Researcher: The target is an S1 RNA-binding domain-containing protein from Actinomycetes, and the binder is a nanobody covering one face of it, mostly strands with some loop. Residues are numbered sequentially along each chain.
Target sequence: MTETLLSSGDEIAVTITAVKPFGMFVETAAGVPGLVRGSGADIGDVVRVGVVEFDPAARRFSATLA
Starting nanobody: DVQLVESGGGLVQPGGSLRLSCAYSGSIISIWAIDWYRQAPGKERELVAGILIGIGNYADSTNYADSVKGRFTISRDSAKNTVYLQMNSLKPEDTAVYYCNAFYRGSGGFRDYWGQGTQVTVSS

Computed backbone of the complex, before any changes:
């Protein structure tokens, strides 16, 4: 099985694709969507994040700003 | 698609409590956030509280508007597909129609889905 695209502790670059008051929604270069808690970045920004968890069934991850 | 049904609104005295429910349907894996907003007559809709849906029970993140912190609590019962807003120490200023919103990721990206609203009236 090759569904593990990201691992906890990975530091990666992601692009902000949507924002809400309490959270930022991102994608990796491969298009894997994720949630970053926090605010302050704008749609289109590239930021570095530390992966907290990846769910292969949902193909989504959670992360924190690096 | 997702449907949202709010319930639990009503008339209550100042200092009282109400619990609102937002029952959601559709693919839960596609719902990334559920928020409560409110709108009083003549005012803009404002965010009250929200839950960012964590994956694999990785911590849901809850957040509150300053005006309700310490009085309102948002929670999620994933077994019942329901988000609750417990509203304590209600004030006349809390009078509004309360709306549930889901931030849903489908094939075309993220979309907001809204419930029909439930009226909360706090009156002495």
């Amino acid at each position: 099985m090759t569904e593990t695209l990201l691992s906890s502790g990975d530091e990666i670059a992601v692009t902000i694709t949507a924002v809400k008051p309490f959270g930022m929604f991102v994608e990796t270069a491969a298009g894997v969507p994720g949630l970053v808690r926090g605010s302050g970045a704008d749609i289109g920004d590239v930021v570095r994040v530390g992966v907290v968890e990846f769910d292969p069934a949902a193909r989504r991850f959670s992360a924190t700003l690096a | 698609d997702v449907q949202l049904v709010e319930s639990g609104g009503g008339l209550v005295q100042p200092g009282g409590s109400l619990r609102l429910s937002c029952a959601y349907s559709g693919s839960i894996i596609s719902i990334w956030a559920i928020d409560w907003y409110r709108q009083a007559p003549g005012k803009e809709r404002e965010l009250v509280a929200g839950i960012l849906i964590g994956i694999g029970n990785y911590a849901d993140s809850t957040n509150y508007a300053d005006s309700v912190k310490g009085r309102f609590t948002i929670s999620r019962d994933s077994a019942k597909n329901t988000v609750y807003l417990q509203m304590n120490s209600l004030k006349p200023e809390d009078t509004a129609v309360y709306y549930c919103n889901a931030f849903y990721r489908g094939s075309g990206g993220f979309r907001d889905y809204w419930g029909q609203g439930t009226q909360v009236t706090v009156s002495s």
What does that face look like?

Modeller: It has a greasy centre, target Phe22, Phe25, Pro33 and Leu35, ringed by charge: Lys20, Glu27, Arg37, Asp55 and Arg60. Structures and binding effects here are all computed inferences, not observations. In the starting model, binder Trp32 and Phe103 cover the centre, Arg105 pairs with target Glu27, Asp35 and Asp112 pair with Lys20, and the CDR2 loop lies along Arg37, Asp55 and Arg60. This is the parent sequence.

Researcher: Take tryptophan 32 to valine, in CDR1. Does the nanobody bind the target better with it?

Modeller: No, far worse, by prediction. Trp32 lies over target Phe25, Pro33, Gly34, Leu35 and Arg60. The mutant has no reliable modelled pose, so its new contacts can't be read. Valine is probably too small, and lacks the aromatic ring, to cover that patch. The parent sequence stays.

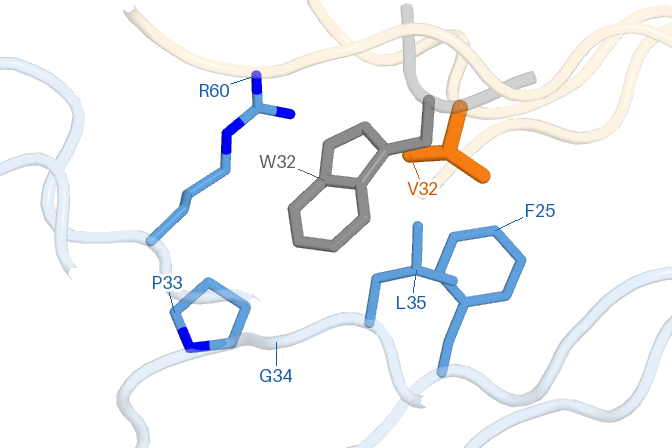
Tryptophan 32 to valine, with the old side chain in gray, the new one in orange and target Phe25, Pro33, Gly34, Leu35 and Arg60 in blue. Dashes in these pictures mark polar contacts in a single prediction; only those that persist from model to model count as bonds in the text.

Researcher: Next, isoleucine 53 to phenylalanine, in CDR2. Does it weaken binding?

Modeller: Yes, it is predicted to. The backbone hydrogen bond from position 53 to target Arg60 survives, and binder Ser61 gains one to Arg37. Elsewhere, Asp35 loses its salt bridge with Lys20, Leu52 leaves Gly23 and Tyr58 leaves Ser62. The larger phenylalanine may disturb its neighbours, since it gains no target contact itself. The parent sequence is unchanged.

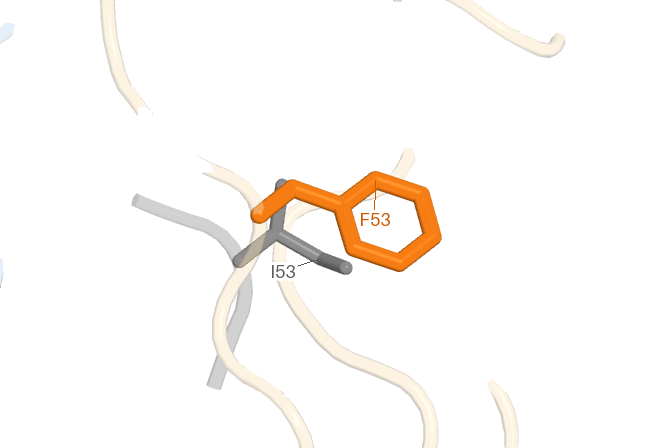
Isoleucine 53 to phenylalanine, where no target residue is close enough to be drawn.

Researcher: Now a double mutant: isoleucine 29 to serine in CDR1 and glycine 108 to arginine in CDR3. Better, worse or a tie?

Modeller: Worse, in the predictions. Ile29 packs against target Ala58, while Ser29 only grazes Ala58 and Arg60. Arg108 finds no steady partner, just as Gly108 had none, and Leu52 loses Gly23. Small, polar serine probably offers less greasy contact, but the two substitutions can't be separated. Neither is kept.

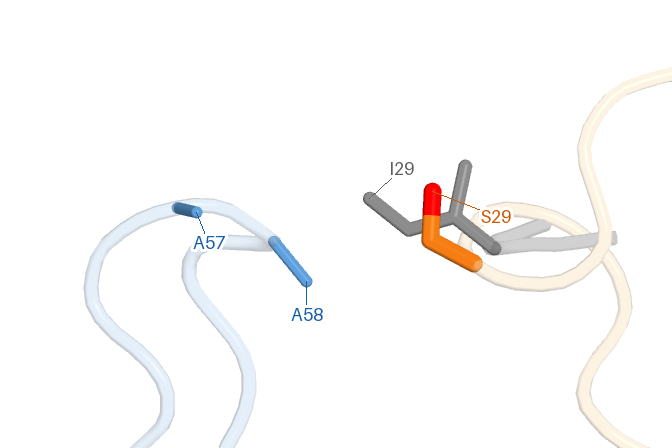
Isoleucine 29 to serine, beside target Ala57 and Ala58.

Researcher: What about tyrosine 58 to methionine with alanine 59 to glutamate, both in CDR2? Is binding to the target going down?

Modeller: Yes, it is expected to go down. Tyr58 hydrogen-bonds to target Arg37 and packs on Arg37, Val52 and Ser62; Met58 keeps only Ser62. Glu59 loses the backbone hydrogen bond that Ala59 makes to Arg37. Ser61 also leaves Arg37, Leu52 leaves Gly23 and Phe110 leaves Ala18. Methionine has no flat ring to lay against Arg37, a likely part of the loss, though glutamate may share the blame. The parent sequence stands.

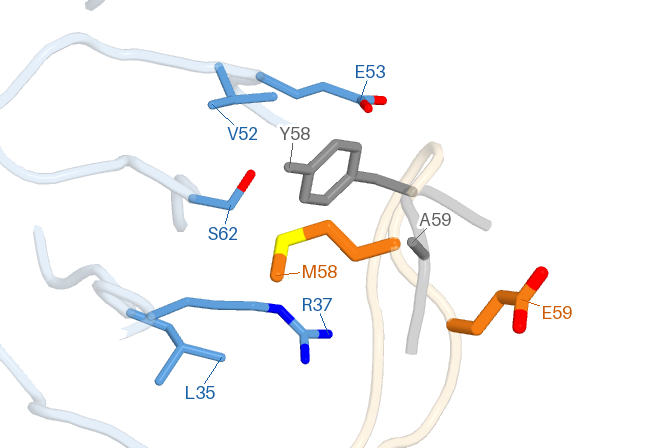
Tyrosine 58 to methionine and alanine 59 to glutamate, near target Leu35, Arg37, Val52, Glu53 and Ser62.

Researcher: Phenylalanine 103 to tryptophan, in CDR3: does the nanobody bind better with that?

Modeller: No, worse, by prediction. Phe103 touches target Ala18, Lys20 and Phe25. Trp103 keeps Lys20 and Phe25 but loses Ala18, and binder Phe110 loses Ala18 too, while Leu52 leaves Gly23. The larger ring system perhaps fits less well beside small Ala18. Phe103 remains.

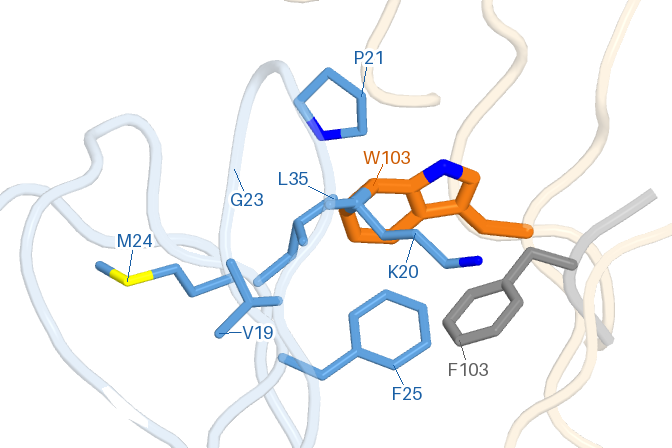
Phenylalanine 103 to tryptophan, among target Lys20, Phe25, Leu35 and their neighbours.

Researcher: Does glycine 50 to serine, at the start of CDR2, weaken binding?

Modeller: Yes, according to the model, even though Ser50 packs on target Phe22, which Gly50 hardly meets. Around it, Trp32 loses Leu35, Leu52 loses Gly23, and Ile55 trades Arg60 for Ala58; Tyr58 gains Asp55. Any side chain here may crowd the residues beside it, so the local gain comes at a cost. Gly50 stays.

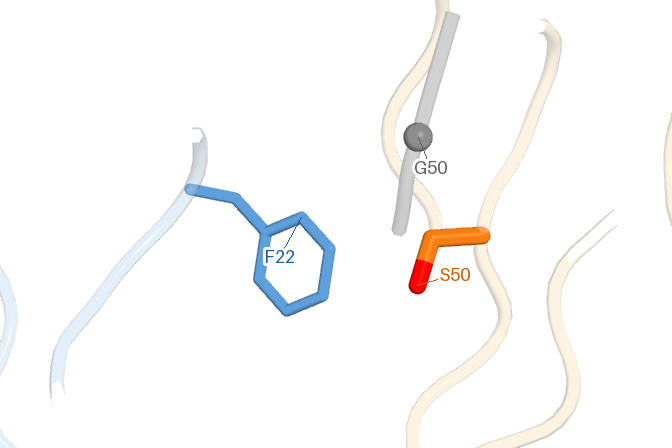
Glycine 50 to serine, facing target Phe22.

Researcher: Back to position 58, with tyrosine to phenylalanine alone. Better, worse or a tie?

Modeller: A tie, as predicted. Phe58 gives up the hydrogen bond to target Arg37 but still packs on Arg37, Val52 and Ser62. The two side chains differ only by a hydroxyl, so the ring seems to matter more here than that bond. With no gain, the parent sequence keeps Tyr58.

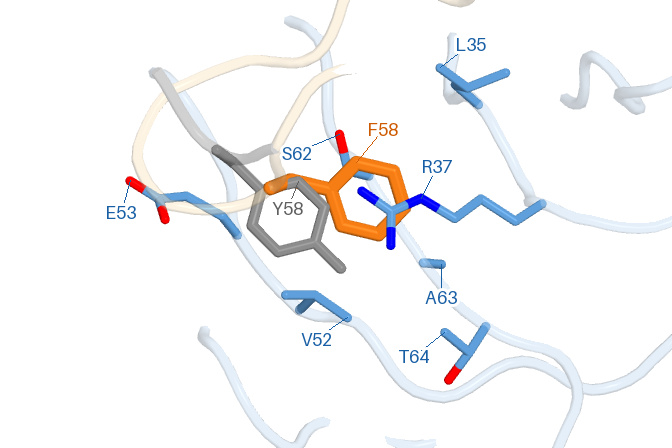
Tyrosine 58 to phenylalanine, near target Leu35, Arg37, Val52 and Ser62.

Researcher: And tryptophan 32 to aspartate? After that substitution, does binding go down?

Modeller: Yes, it is expected to fall a long way. The mutant has no dependable pose, so only the old contacts can be discussed: Trp32 on target Phe25, Pro33, Gly34, Leu35 and Arg60. Aspartate is small and charged, a poor match for a mostly greasy patch. Trp32 is retained.

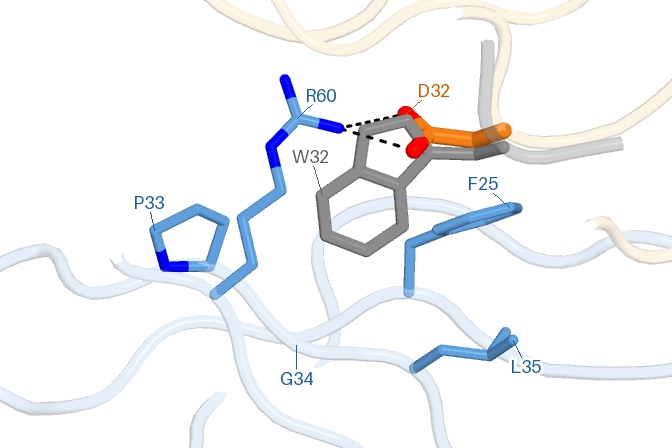
Tryptophan 32 to aspartate, at target Phe25, Pro33, Gly34, Leu35 and Arg60.

Researcher: Consider tyrosine 58 to tryptophan together with phenylalanine 103 to tyrosine. Is the target bound better?

Modeller: No, far worse, in the predictions. In the parent sequence, Tyr58 covers target Arg37, Val52 and Ser62, and Phe103 covers Ala18, Lys20 and Phe25. Neither new side chain can be placed with confidence, so the contacts don't show which substitution does the harm. Both are dropped.

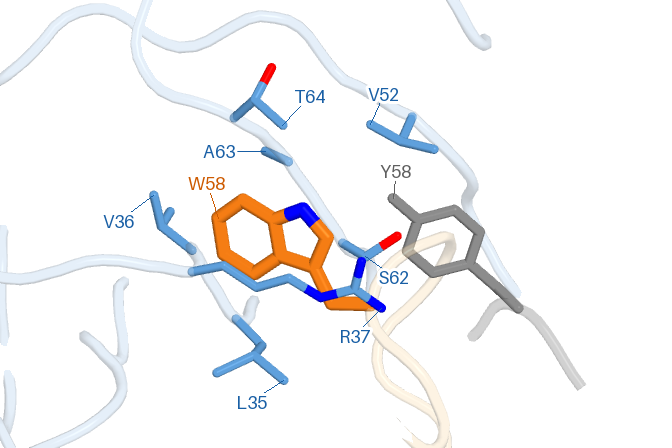
Tyrosine 58 to tryptophan, laid onto the earlier design's pose near target Leu35, Arg37, Val52 and Ser62.

Researcher: Does arginine 105 to valine, in CDR3, weaken binding?

Modeller: Yes, by prediction. Arg105 forms a salt bridge with target Glu27 and packs on Pro33. The valine mutant lacks a trustworthy pose, but valine has neither charge nor any polar group to answer Glu27, which probably counts against it. Arg105 stays.

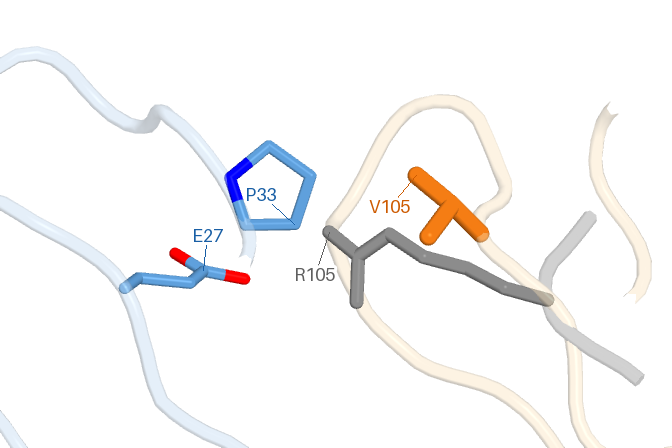
Arginine 105 to valine, at target Glu27 and Pro33.

Researcher: Isoleucine 55 to tyrosine, in CDR2, plus phenylalanine 103 to tyrosine. Better, worse or a tie?

Modeller: Far worse, the model suggests. Ile55 packs on target Asp55, Arg60 and Phe61, and Phe103 on Ala18, Lys20 and Phe25. Again neither new residue has a reliable position, so the cause stays open between them. The parent sequence is unchanged.

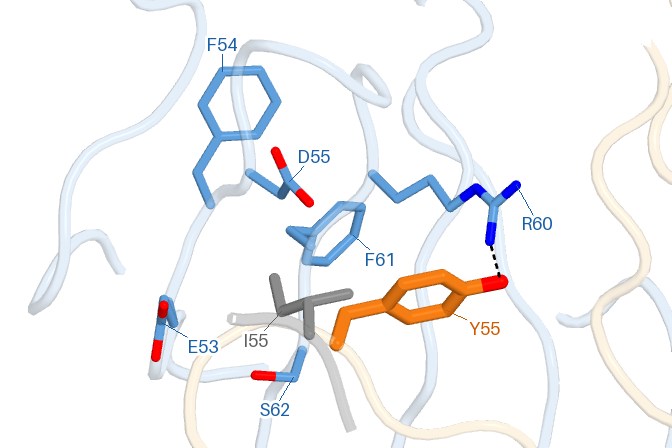
Isoleucine 55 to tyrosine, near target Glu53, Asp55, Arg60 and Phe61.

Researcher: Alanine 33 to isoleucine, in CDR1. Does binding go down after it?

Modeller: No, it is predicted to go up instead. Ala33 has no steady target contact; Ile33 packs on target Lys20, Phe22 and Phe25. Ser61 gains Phe22 and a hydrogen bond to Arg37, and Asn63 gains Pro21. Against that, Asp35 loses its salt bridge with Lys20, and Leu47 leaves Pro21 and Phe22. A larger greasy side chain beside two phenylalanines likely outweighs those losses. The parent sequence now carries Ile33.

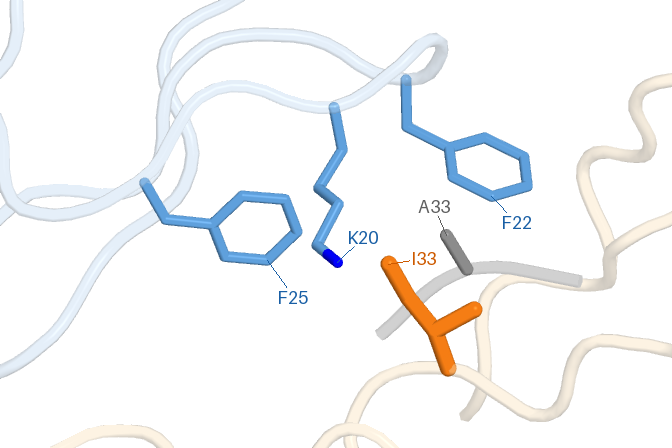
Alanine 33 to isoleucine, beside target Lys20, Phe22 and Phe25.

Researcher: On that background, glycine 50 to valine with isoleucine 55 to valine. Does the nanobody bind better?

Modeller: No, far worse, by prediction. Val50 packs on target Phe22, but the shorter Val55 swaps Arg60 and Phe61 for Ser62. Ile33 loses Lys20, and Ser61 loses both Phe22 and its bond to Arg37. Leu47 gains Pro21, Tyr58 bonds to the backbone of Ala63, and Asp112 pairs with Lys20, yet the design suffers. Crowding at 50 and lost reach at 55 are both plausible causes. Neither substitution is kept.

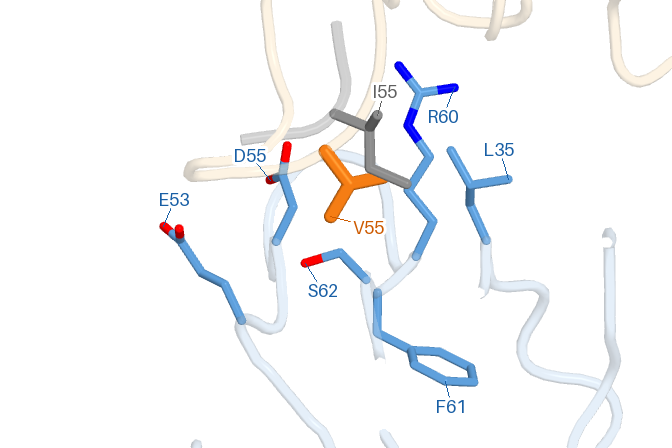
Isoleucine 55 to valine, near target Leu35, Asp55, Arg60, Phe61 and Ser62.

Researcher: Does isoleucine 33 to leucine, with glycine 109 to threonine in CDR3, weaken binding?

Modeller: Yes, strongly, in the predictions. Leu33 keeps target Lys20 but loses Phe22 and Phe25. Thr109 has no steady contact, where Gly109 merely brushes Glu27. Arg105 loses its hydrogen bond to the Gly31 backbone, Ser61 leaves Phe22 and Asn63 leaves Pro21; Leu47 gains Pro21 and Asp112 gains Lys20. Leucine's different shape may suit the phenylalanines less, but threonine could contribute. Ile33 stays.

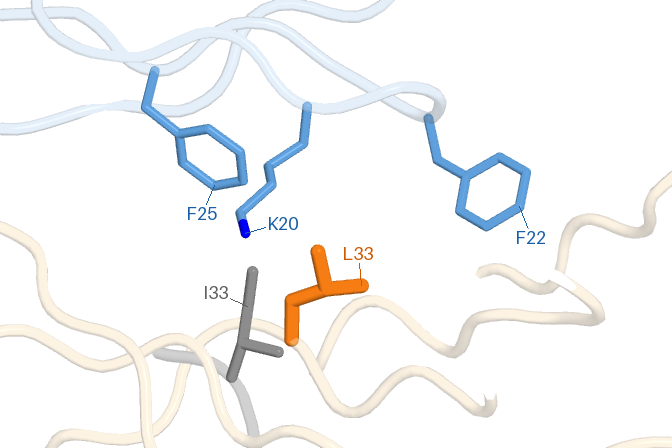
Isoleucine 33 to leucine, beside target Lys20, Phe22 and Phe25.

Researcher: Glycine 54 to lysine in CDR2 and arginine 105 to leucine in CDR3. Better, worse or a tie?

Modeller: Far worse, as modelled. Lys54 adds a backbone hydrogen bond to target Arg60, and Asp112 gains a salt bridge with Lys20. Leu105, however, keeps only Pro33, giving up Glu27 and the Gly31 backbone. Leucine can't offer charge or polarity to Glu27, a probable factor, though lysine's share is unknown. The parent sequence holds.

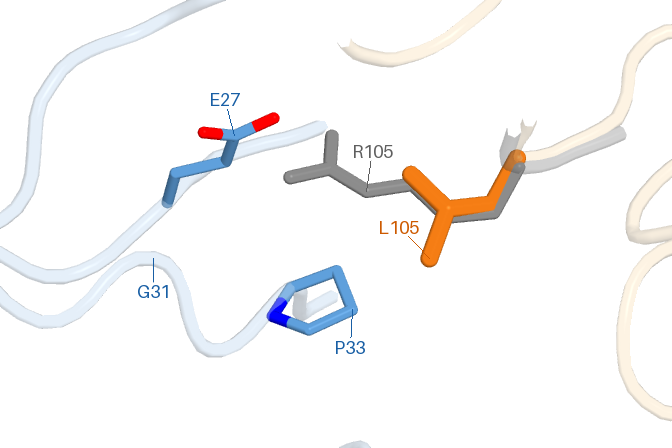
Arginine 105 to leucine, near target Glu27, Gly31 and Pro33.

Researcher: Isoleucine 55 to histidine and asparagine 57 to serine, both in CDR2. Is binding going down?

Modeller: No, it is expected to rise. Ile55 packs on target Arg60 and Phe61; His55 packs on Arg60 and hydrogen-bonds to it. Asn57 barely meets Glu53, while Ser57 bonds to it through both backbone and side chain. Gly56 gains a backbone bond to Asp55, and Ser61 loses its bond to Arg37. Polar side chains probably suit this charged edge, but the pair can't be split. The parent sequence now has His55 and Ser57 alongside Ile33.

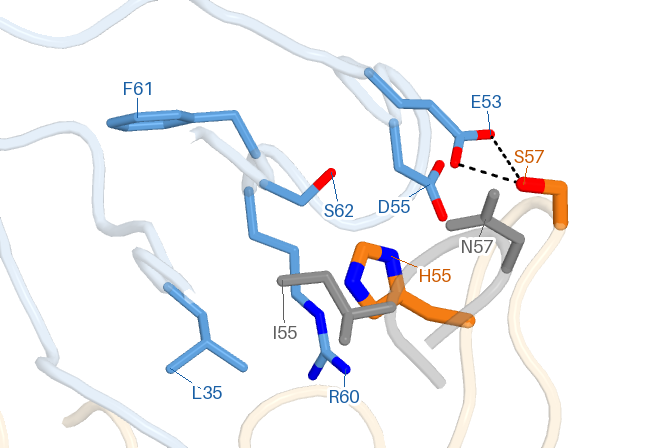
Isoleucine 55 to histidine and asparagine 57 to serine, near target Glu53, Asp55, Arg60 and Phe61.

Researcher: Then isoleucine 33 to leucine with leucine 52 to tryptophan, in CDR2. Any better?

Modeller: No, far worse, by prediction. Trp52 keeps target Phe22 and Leu35 and adds Phe25, but Leu33 again holds only Lys20. His55 loses Arg60 altogether, and Gly56 loses its bond to Asp55. Gains by Leu47 at Phe22, Tyr58 at Leu35 and Asp112 at Lys20 don't make up for it. Bulky tryptophan may push the loop off its charged partners, though leucine 33 is a suspect too. Both are discarded.

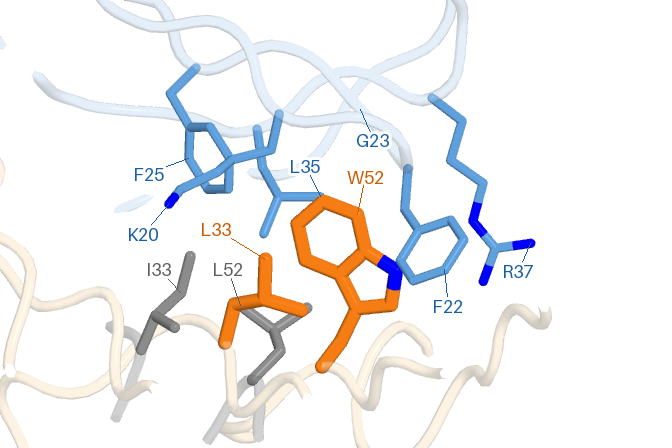
Leucine 52 to tryptophan and isoleucine 33 to leucine, among target Lys20, Phe22, Phe25 and Leu35.

Researcher: Does arginine 105 to tyrosine weaken binding?

Modeller: No, predicted binding looks unaffected. Tyr105 replaces the salt bridge to target Glu27 with a hydrogen bond, and keeps Pro33 and the bond to the Gly31 backbone. Binder Ile29 and Ile31 gain backbone bonds to Arg60, while Gly56 loses Asp55 and Tyr58 loses Glu53. Tyrosine's polar hydroxyl seems able to stand in for arginine's charge. The parent sequence keeps Arg105.

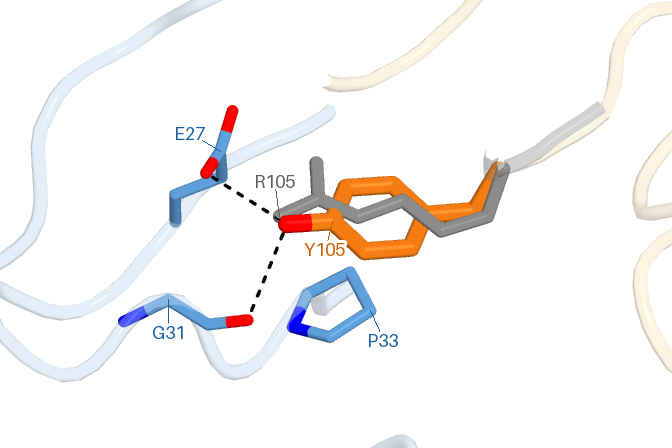
Arginine 105 to tyrosine, near target Glu27, Gly31 and Pro33.

Researcher: Isoleucine 51 to phenylalanine and glycine 56 to leucine, both in CDR2. Better, worse or a tie?

Modeller: Better, in the predictions. Phe51 only grazes target Phe22, as Ile51 does. Leu56 trades Gly56's backbone bond to Asp55 for packing on Glu53 and Asp55. His55 gains packing on Asp55 but loses its bond to Arg60; Tyr58 swaps Glu53 for Leu35, and Ile29 leaves Ala58. These mixed changes don't clearly explain the gain, or say which substitution earns it. Both join the parent sequence.

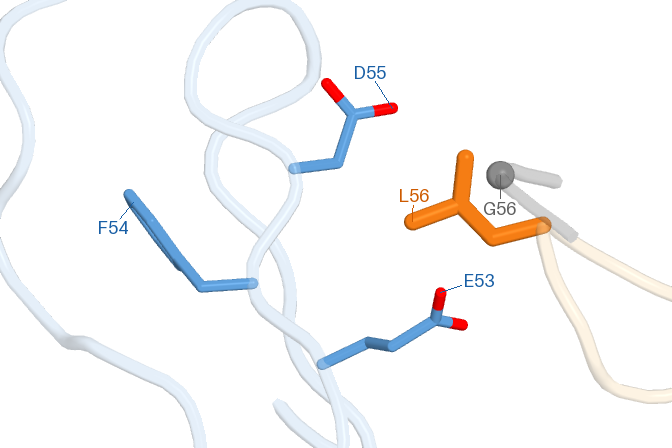
Glycine 56 to leucine, beside target Glu53, Phe54 and Asp55.

Researcher: So which design comes out on top?

Modeller: This last one, with Ile33, Phe51, His55, Leu56 and Ser57. It is predicted to bind far better than the start.
Final nanobody: DVQLVESGGGLVQPGGSLRLSCAYSGSIISIWIIDWYRQAPGKERELVAGFLIGHLSYADSTNYADSVKGRFTISRDSAKNTVYLQMNSLKPEDTAVYYCNAFYRGSGGFRDYWGQGTQVTVSS

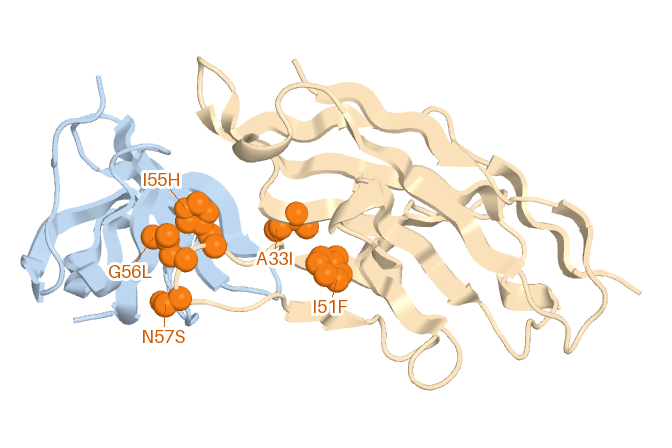
The whole final complex, target in pale blue and nanobody in pale orange, with the side chains that differ from the start as orange spheres.

Researcher: What does this target want from a binder, then?

Modeller: The predictions favor a greasy core with polar edges. At the core, position 32 wants tryptophan over target Phe25 and Pro33; valine and aspartate both fare far worse. Position 33 wants isoleucine against Phe22 and Phe25; leucine does badly, though only ever tested with a partner. Position 103 favors phenylalanine over tryptophan, while tyrosine there is never tested alone.

At the edges, position 105 needs something polar for Glu27: arginine and tyrosine are level, valine is worse, and leucine fails in company with lysine 54. Position 58 favors an aromatic ring, tyrosine or phenylalanine, but not simply a bigger one, since the mutant containing tryptophan does poorly. In CDR2, histidine 55 with serine 57, then phenylalanine 51 with leucine 56, are supported as pairs, not singly.

What to avoid is bulk where the loop is tight. Serine at 50 and phenylalanine at 53 both look worse, and valine 50 and tryptophan 52 appear only in mutants that fare far worse. A new contact is no guarantee: several losing mutants gain one while their neighbours let go.